# A nanobody against a Mesorhizobium blue copper protein

The target was a blue (type 1) copper domain-containing protein from an unclassified Mesorhizobium.

Target sequence: MSNTVTVEIRNFAFHPARAEINPGDKVIWRNHDHMGHSALRQREPLFDTGVLLSGESSLPITFDAESDNEGFEYFCEPHPQMKGTVVSKSDK

Starting nanobody, numbered sequentially rather than by an antibody scheme: QVQLQESGGGLVQAGESLRLSCAASGGTSSTGYMGWFRQAPGKEREFVASINWGSGTAYAMDFVKGRFTISRDNSKNTLYLQMNSLKPEDTAVYYCAAKKGPILSIRTSKYDYWGQGTQVTVSS

Predicted starting complex, target first:
Amino acid sequence: MSNTVTVEIRNFAFHPARAEINPGDKVIWRNHDHMGHSALRQREPLFDTGVLLSGESSLPITFDAESDNEGFEYFCEPHPQMKGTVVSKSDK
Amino acid sequence: QVQLQESGGGLVQAGESLRLSCAASGGTSSTGYMGWFRQAPGKEREFVASINWGSGTAYAMDFVKGRFTISRDNSKNTLYLQMNSLKPEDTAVYYCAAKKGPILSIRTSKYDYWGQGTQVTVSS
Repeated sequence: MSNTVTVEIRNFAFHPARAEINPGDKVIWRNHDHMGHSALRQREPLFDTGVLLSGESSLPITFDAESDNEGFEYFCEPHPQMKGTVVSKSDK
Repeated sequence: QVQLQESGGGLVQAGESLRLSCAASGGTSSTGYMGWFRQAPGKEREFVASINWGSGTAYAMDFVKGRFTISRDNSKNTLYLQMNSLKPEDTAVYYCAAKKGPILSIRTSKYDYWGQGTQVTVSS
């Protein structure tokens, strides 16, 4: 079974900034700020929510691969200093 | 397929206003976006604002928020950029652009159709 984890975007930051999931889980980003924000990763695994307007949620993004402890780093394209990480690791 | 023609550029003094227009011809997608990019001398082309063609929902970058307003007139198939309180730093060639599909993007590479550009020069 897979779970869906929501990353909340508020005050120019991702909450949680480090999202810990299991392989096969899905992540949704939801923007609470008045500004547009996105989650973009330009290295494999590639993902791009597009710019989410206030109150919008992304489509779910599935993470099938395991990451290392550094995780899958991403950033907000309109605001590149806003960074987050998805850590995809099996519970064993 | 989609052809875009900008107009309305020119030379103005700081603090003045200009309105850019972009006439679109050919097929457009109601789920697509049209928008404005700009390129100052020696700089990369950068996103300014876009509008969803069907819904009319608009998005603009923070550096122009409150000064620039994007709009469209579906009956005339025309995109507008109202530029108020112009600053010398707004000096650039302004490009109209269009993309298909419902995802809002600020990346130049996601836009498939481009106009020729119109020069806006703001003197101090």

All structures and outcomes here are computed predictions, with no experimental check.

## CDR3 and CDR2 at the target's loops

The first design made Ile103Arg + Leu104Arg in the nanobody's CDR3. Ile103 had only grazed target Thr49 and Gly50, while Leu104 lay against target Val51, hydrogen-bonded backbone to backbone. The design was predicted to bind more tightly and became the baseline. Arg103 settled onto Thr49 and Gly50 and hydrogen-bonded to the backbone of target Asp48. Arg104 kept leucine's contacts, bonded further to the Val51 backbone, leaned on target Leu53 and formed a salt bridge with target Glu56, although binder Met61 left target Pro78. Arginine's greasy stem and charged tip probably suited this mixed hydrophobic and acidic surface, but neither mutation could be credited alone.

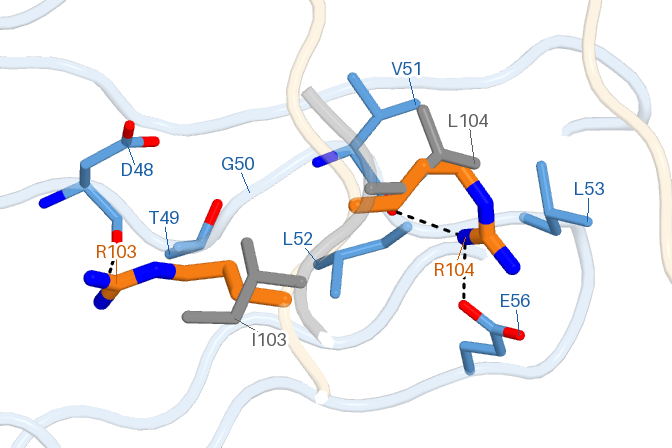
Ile103Arg + Leu104Arg, with old side chains gray, new ones orange and target residues, including Asp48, Val51 and Glu56, blue. In every panel, a dashed line is a polar contact in that particular model; the discussion ignores those that don't recur across predictions.

Next came Tyr59Val + Ile106Glu. Tyr59, in CDR2, had covered target Val51 and Leu53, and Ile106, in CDR3, had rested on target Glu77 and Pro78. The pair was predicted to be very harmful and was dropped. No reliable binding mode emerged. Valine may have been too short, or glutamate repelled by Glu77.

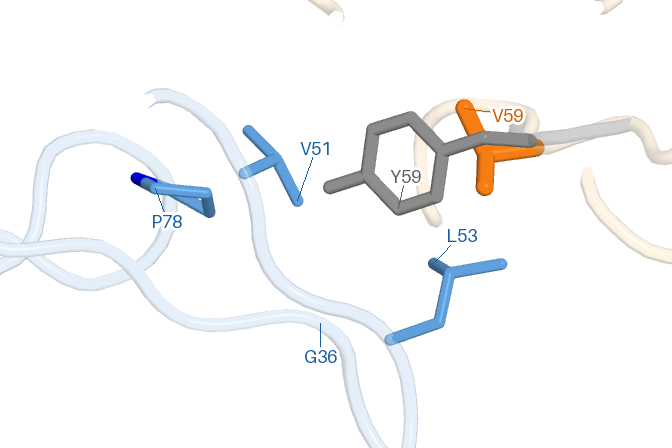
Tyr59Val, laid onto the baseline pose, with target Gly36, Val51, Leu53 and Pro78.

Ile106Trp changed only the residue on target Glu77 and Pro78. Predicted binding was much weaker, and the baseline stood. The nanobody could not be placed with confidence, perhaps because the indole was too bulky.

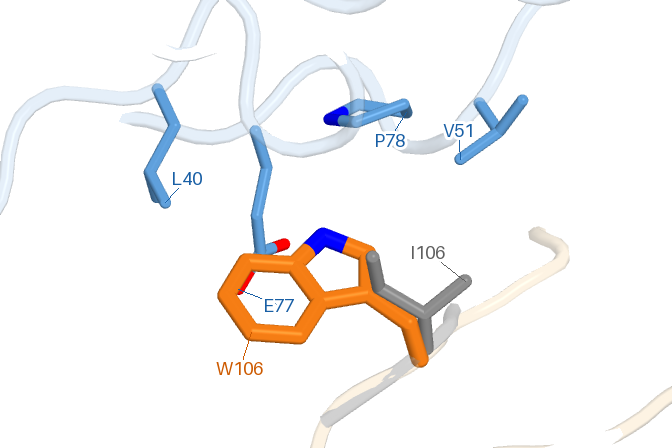
Ile106Trp, overlaid on the baseline pose, with target Leu40, Val51, Glu77 and Pro78.

In Thr57Ile + Arg103Gln, the CDR2 threonine had just brushed target Leu53, and the arginine had lain along target Thr49 and Gly50, bonded to the Asp48 backbone. This combination was predicted to be helpful, and both mutations were carried forward. Ile57 still only brushed Leu53, and Gln103 reproduced arginine's contacts, which evidently needed no positive charge. Framework Asp62 newly met target Met35, but the contacts did not clearly explain the gain.

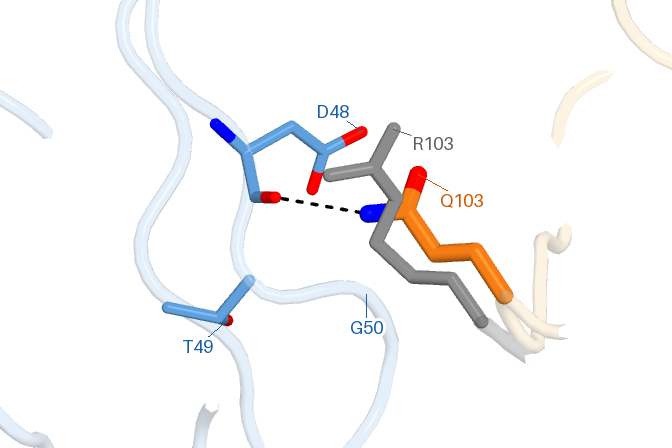
Arg103Gln beside target Asp48, Thr49 and Gly50.

Ile106Gly removed the side chain lying on target Glu77 and Pro78. The design was predicted to bind far more weakly and was discarded. Its placement was uncertain, probably because glycine both gave up hydrophobic contact and loosened the loop.

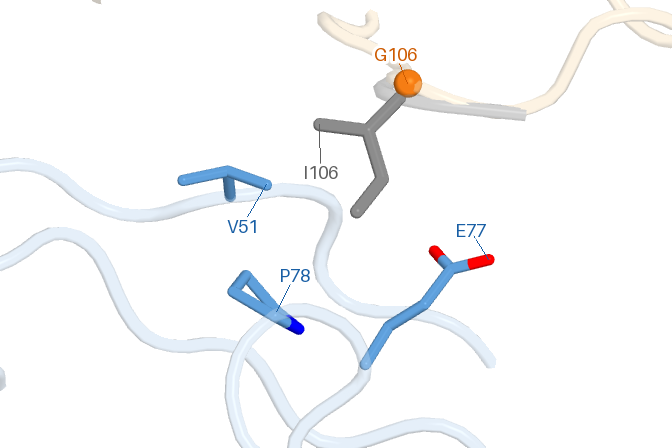
Ile106Gly, superposed on the baseline pose, with target Val51, Glu77 and Pro78.

Arg104Gly + Arg107Phe replaced two CDR3 arginines. Arg104 had engaged target Val51, Leu53 and Glu56, while Arg107 touched target Leu40 and formed salt bridges with target Asp48 and Glu77. Predicted binding fell sharply, so the baseline stayed. No dependable complex was found. Losing positive charge against an acidic surface was a plausible cause, though each mutation's share was unknown.

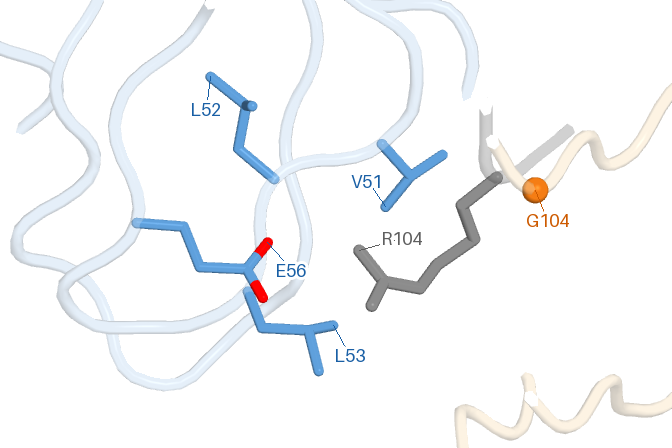
Arg104Gly, laid onto the baseline pose, with target Val51, Leu52, Leu53 and Glu56.

## CDR1 and the middle of CDR3

Gly32Ser altered a CDR1 residue with no persistent contact to the target. It was predicted to be harmful and was not kept. Serine made no lasting contact either, so the interface offered no explanation; the loop may have needed glycine's backbone freedom.

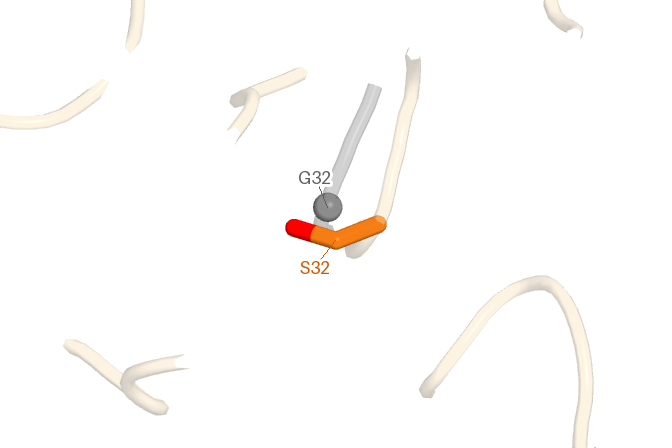
Gly32Ser, with no target residue near enough to draw.

Ser105Thr, in CDR3, also changed a residue without a stable partner on the target. The mutant was predicted to bind more tightly and became the new baseline. Thr105 hydrogen-bonded to target Glu77, as did the backbones of binder Ile106 and Arg107, while binder Gln103 shifted its packing from target Thr49 to Asp48. Threonine's branched side chain probably steadied the loop, presenting its hydroxyl and the neighboring amides to the carboxylate.

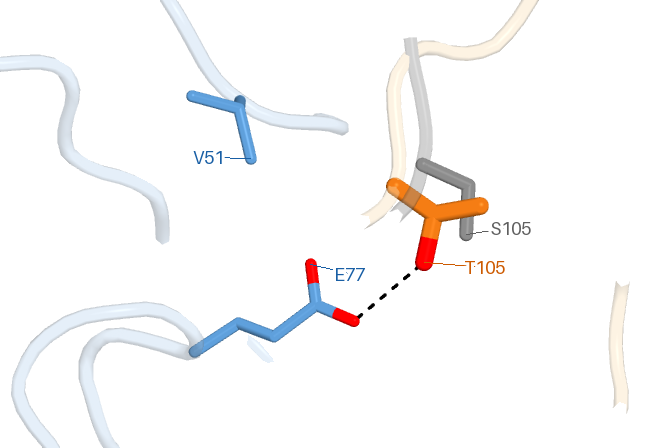
Ser105Thr with target Val51 and Glu77.

Gln103Arg + Thr105Asn followed. Gln103 had lain against target Asp48 and Gly50, bonded to the Asp48 backbone, and Thr105 had held target Glu77. Binding was predicted to weaken, and neither mutation was retained. Arg103 rested on Thr49 and Gly50 without the hydrogen bond, Asn105 bonded to Asp48 instead of Glu77, and binder Ile106 and Arg107 lost their backbone bonds to Glu77. That unraveling probably mattered, although the two mutations were not separated.

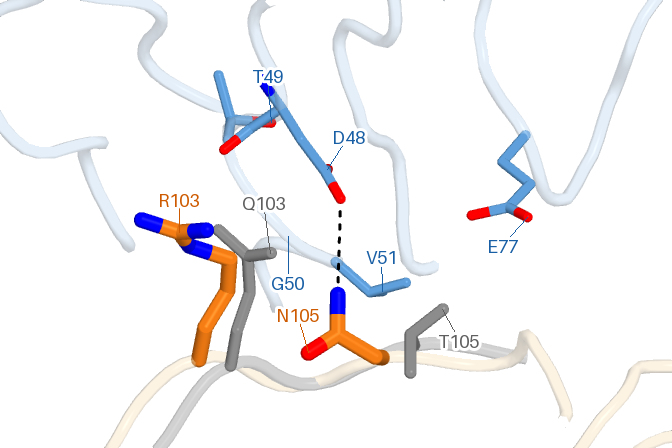
Gln103Arg + Thr105Asn with target Asp48, Thr49, Gly50, Val51 and Glu77.

## The surface from target Asp48 to Pro78

Ile106Tyr replaced the isoleucine that sat on target Glu77 and Pro78 and now also bonded to Glu77 through its backbone. The mutation was predicted to be severely harmful and was rejected. The nanobody shifted, leaving Tyr106 without a steady partner; binder Tyr59 came off target Val51 and Leu53, and binder Asp62 lost its hydrogen bond to target His79. As with tryptophan, an aromatic ring seemed not to fit.

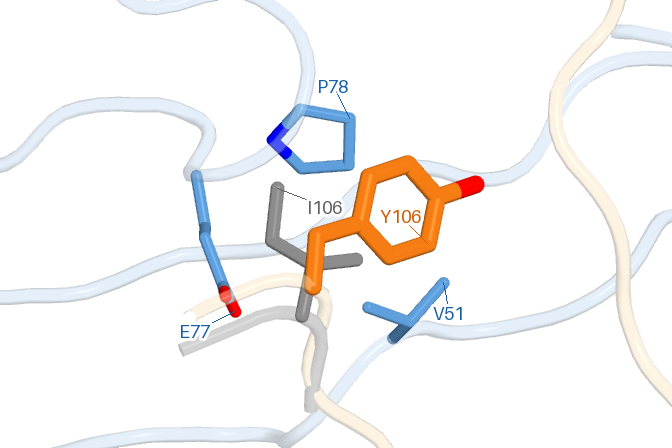
Ile106Tyr with target Val51, Glu77 and Pro78.

Arg104Asn shortened the residue spanning target Val51, Leu53 and Glu56. Much weaker binding was predicted, and arginine stayed. The complex had no trustworthy geometry. Asparagine could in principle keep the backbone pairing, but it lacks both arginine's charge and the hydrophobic bulk that arginine shares with the original leucine.

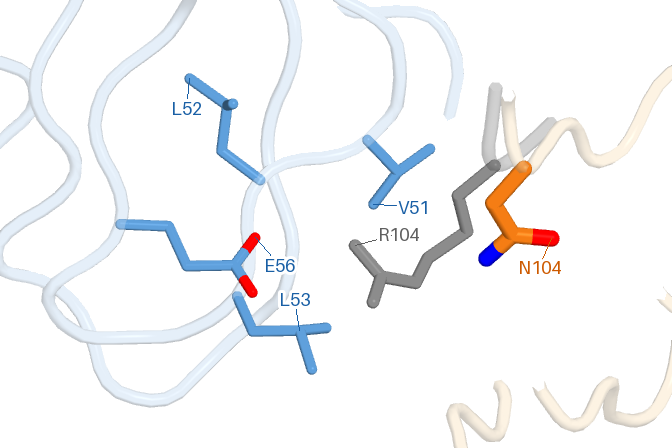
Arg104Asn, overlaid on the baseline pose, with target Val51, Leu52, Leu53 and Glu56.

Gln103Tyr put a ring where glutamine had touched target Asp48 and Gly50 and bonded to the Asp48 backbone. This design was predicted to bind more weakly and was set aside. Tyr103 touched only Gly50, and binder Arg107 lost its backbone bond to target Glu77. The rigid ring presumably could not aim a donor as glutamine did.

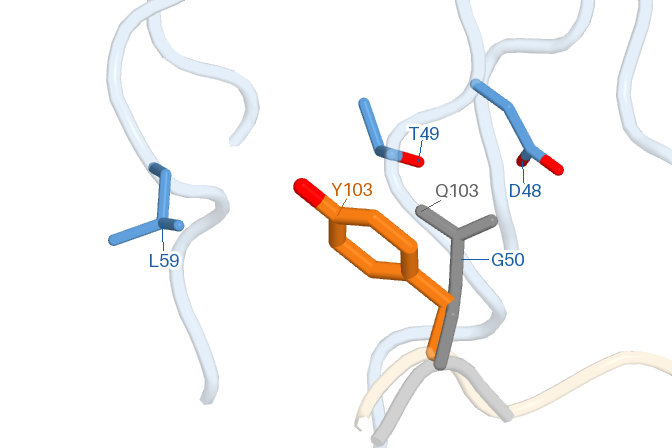
Gln103Tyr with target Asp48, Thr49, Gly50 and Leu59.

Tyr59His + Ile106Leu changed the ring over target Val51 and Leu53 and the isoleucine on target Glu77 and Pro78. Together they were predicted to be very harmful, leaving the baseline in place. No convincing arrangement was found. Histidine's smaller, more polar ring or leucine's different branching could have been responsible.

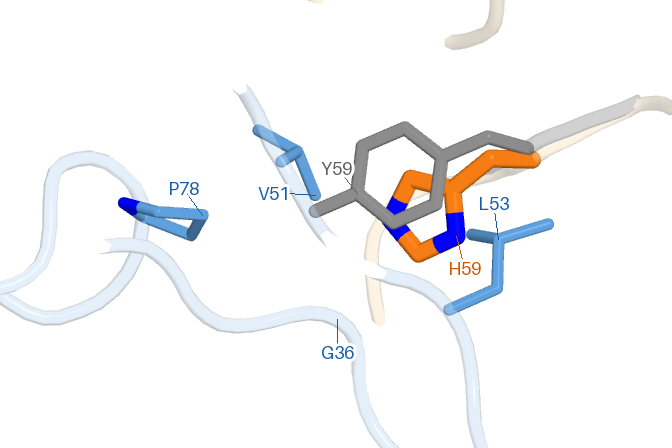
Tyr59His, laid onto the baseline pose, with target Gly36, Val51, Leu53 and Pro78.

Ile106Asp introduced an acid where isoleucine had met target Glu77 and Pro78. The prediction was far weaker binding, and the mutation was abandoned. The nanobody had no well-defined position, plausibly because aspartate offered Pro78 little hydrophobic surface and repelled Glu77.

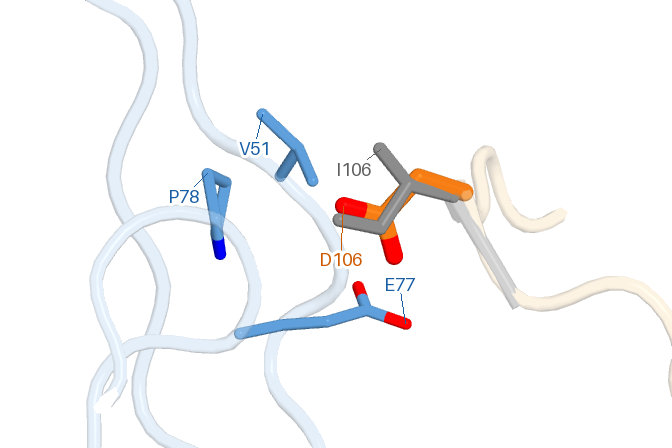
Ile106Asp, superposed on the baseline pose, with target Val51, Glu77 and Pro78.

Gln103Thr + Ile106Lys altered the binder's contacts with target Asp48 and Gly50 and with target Glu77 and Pro78. This pair was predicted to bind much more weakly and was not adopted. The docking was unreliable. Lysine's charge might have complemented Glu77, but it may have fitted poorly, or threonine may have fallen short of Asp48.

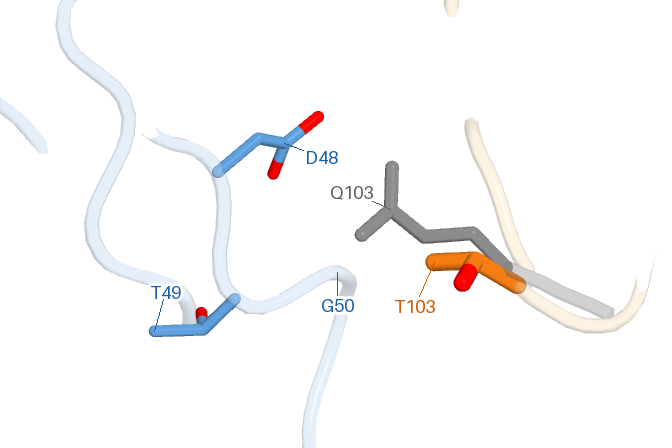
Gln103Thr, overlaid on the baseline pose, with target Asp48, Thr49 and Gly50.

Tyr59Phe + Arg107Tyr removed the hydroxyl from the ring on target Val51 and Leu53, and replaced the arginine that touched target Leu40 and paired with target Asp48 and Glu77. The predicted harm was large, and the baseline held. No credible binding mode remained. The lost salt bridges seemed the likelier cause, but neither mutation was tested alone.

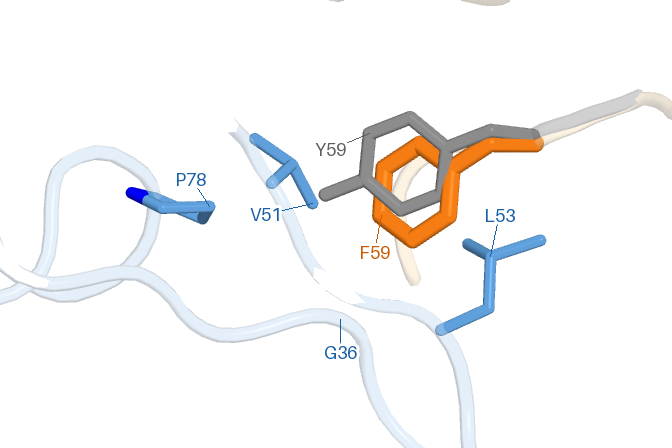
Tyr59Phe, laid onto the baseline pose, with target Gly36, Val51, Leu53 and Pro78.

## What the target wants from a binder

The best design carried Thr57Ile + Ile103Gln + Leu104Arg + Ser105Thr relative to the start. It had a confidently modelled interface and was predicted to bind far more tightly.

Final sequence: QVQLQESGGGLVQAGESLRLSCAASGGTSSTGYMGWFRQAPGKEREFVASINWGSGIAYAMDFVKGRFTISRDNSKNTLYLQMNSLKPEDTAVYYCAAKKGPQRTIRTSKYDYWGQGTQVTVSS

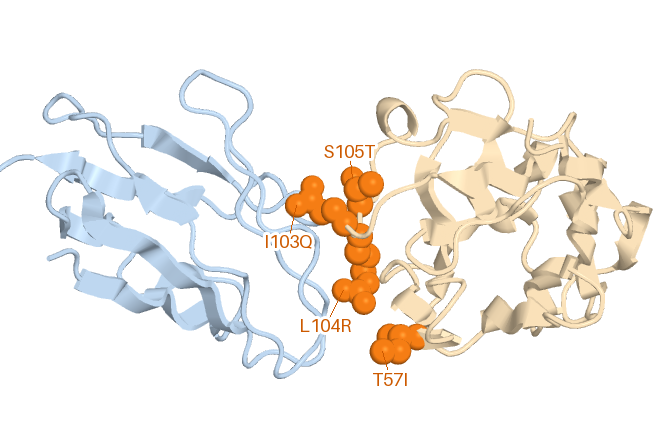
The final complex, with the target pale blue, the nanobody pale orange and side chains that differ from the start as orange spheres.

The predictions favored a CDR3 that combined hydrogen-bond donors and positive charge with compact hydrophobic packing. Binder position 103 suited a flexible donor such as glutamine, reaching the target's Asp48 backbone. Position 104 suited arginine, pairing with target Val51, covering Leu53 and reaching Glu56. Threonine at 105 appeared to organize the bonds to target Glu77, isoleucine at 106 fitted against Glu77 and Pro78, and arginine at 107 bridged Asp48 and Glu77.

Outside CDR3, binder Tyr59 covered target Val51 and Leu53, while framework Asp62 met target Met35 and His79, and framework Lys65 bonded to the target's His34 backbone. Tyr59 and Arg107 looked worth keeping, although they were only ever changed alongside another residue.

The predictions argued most strongly against aromatic rings, glycine or aspartate at binder position 106, where no design with a replacement held up, and against asparagine at 104. Tyrosine at 103 and serine at 32 were also disfavored, though less severely.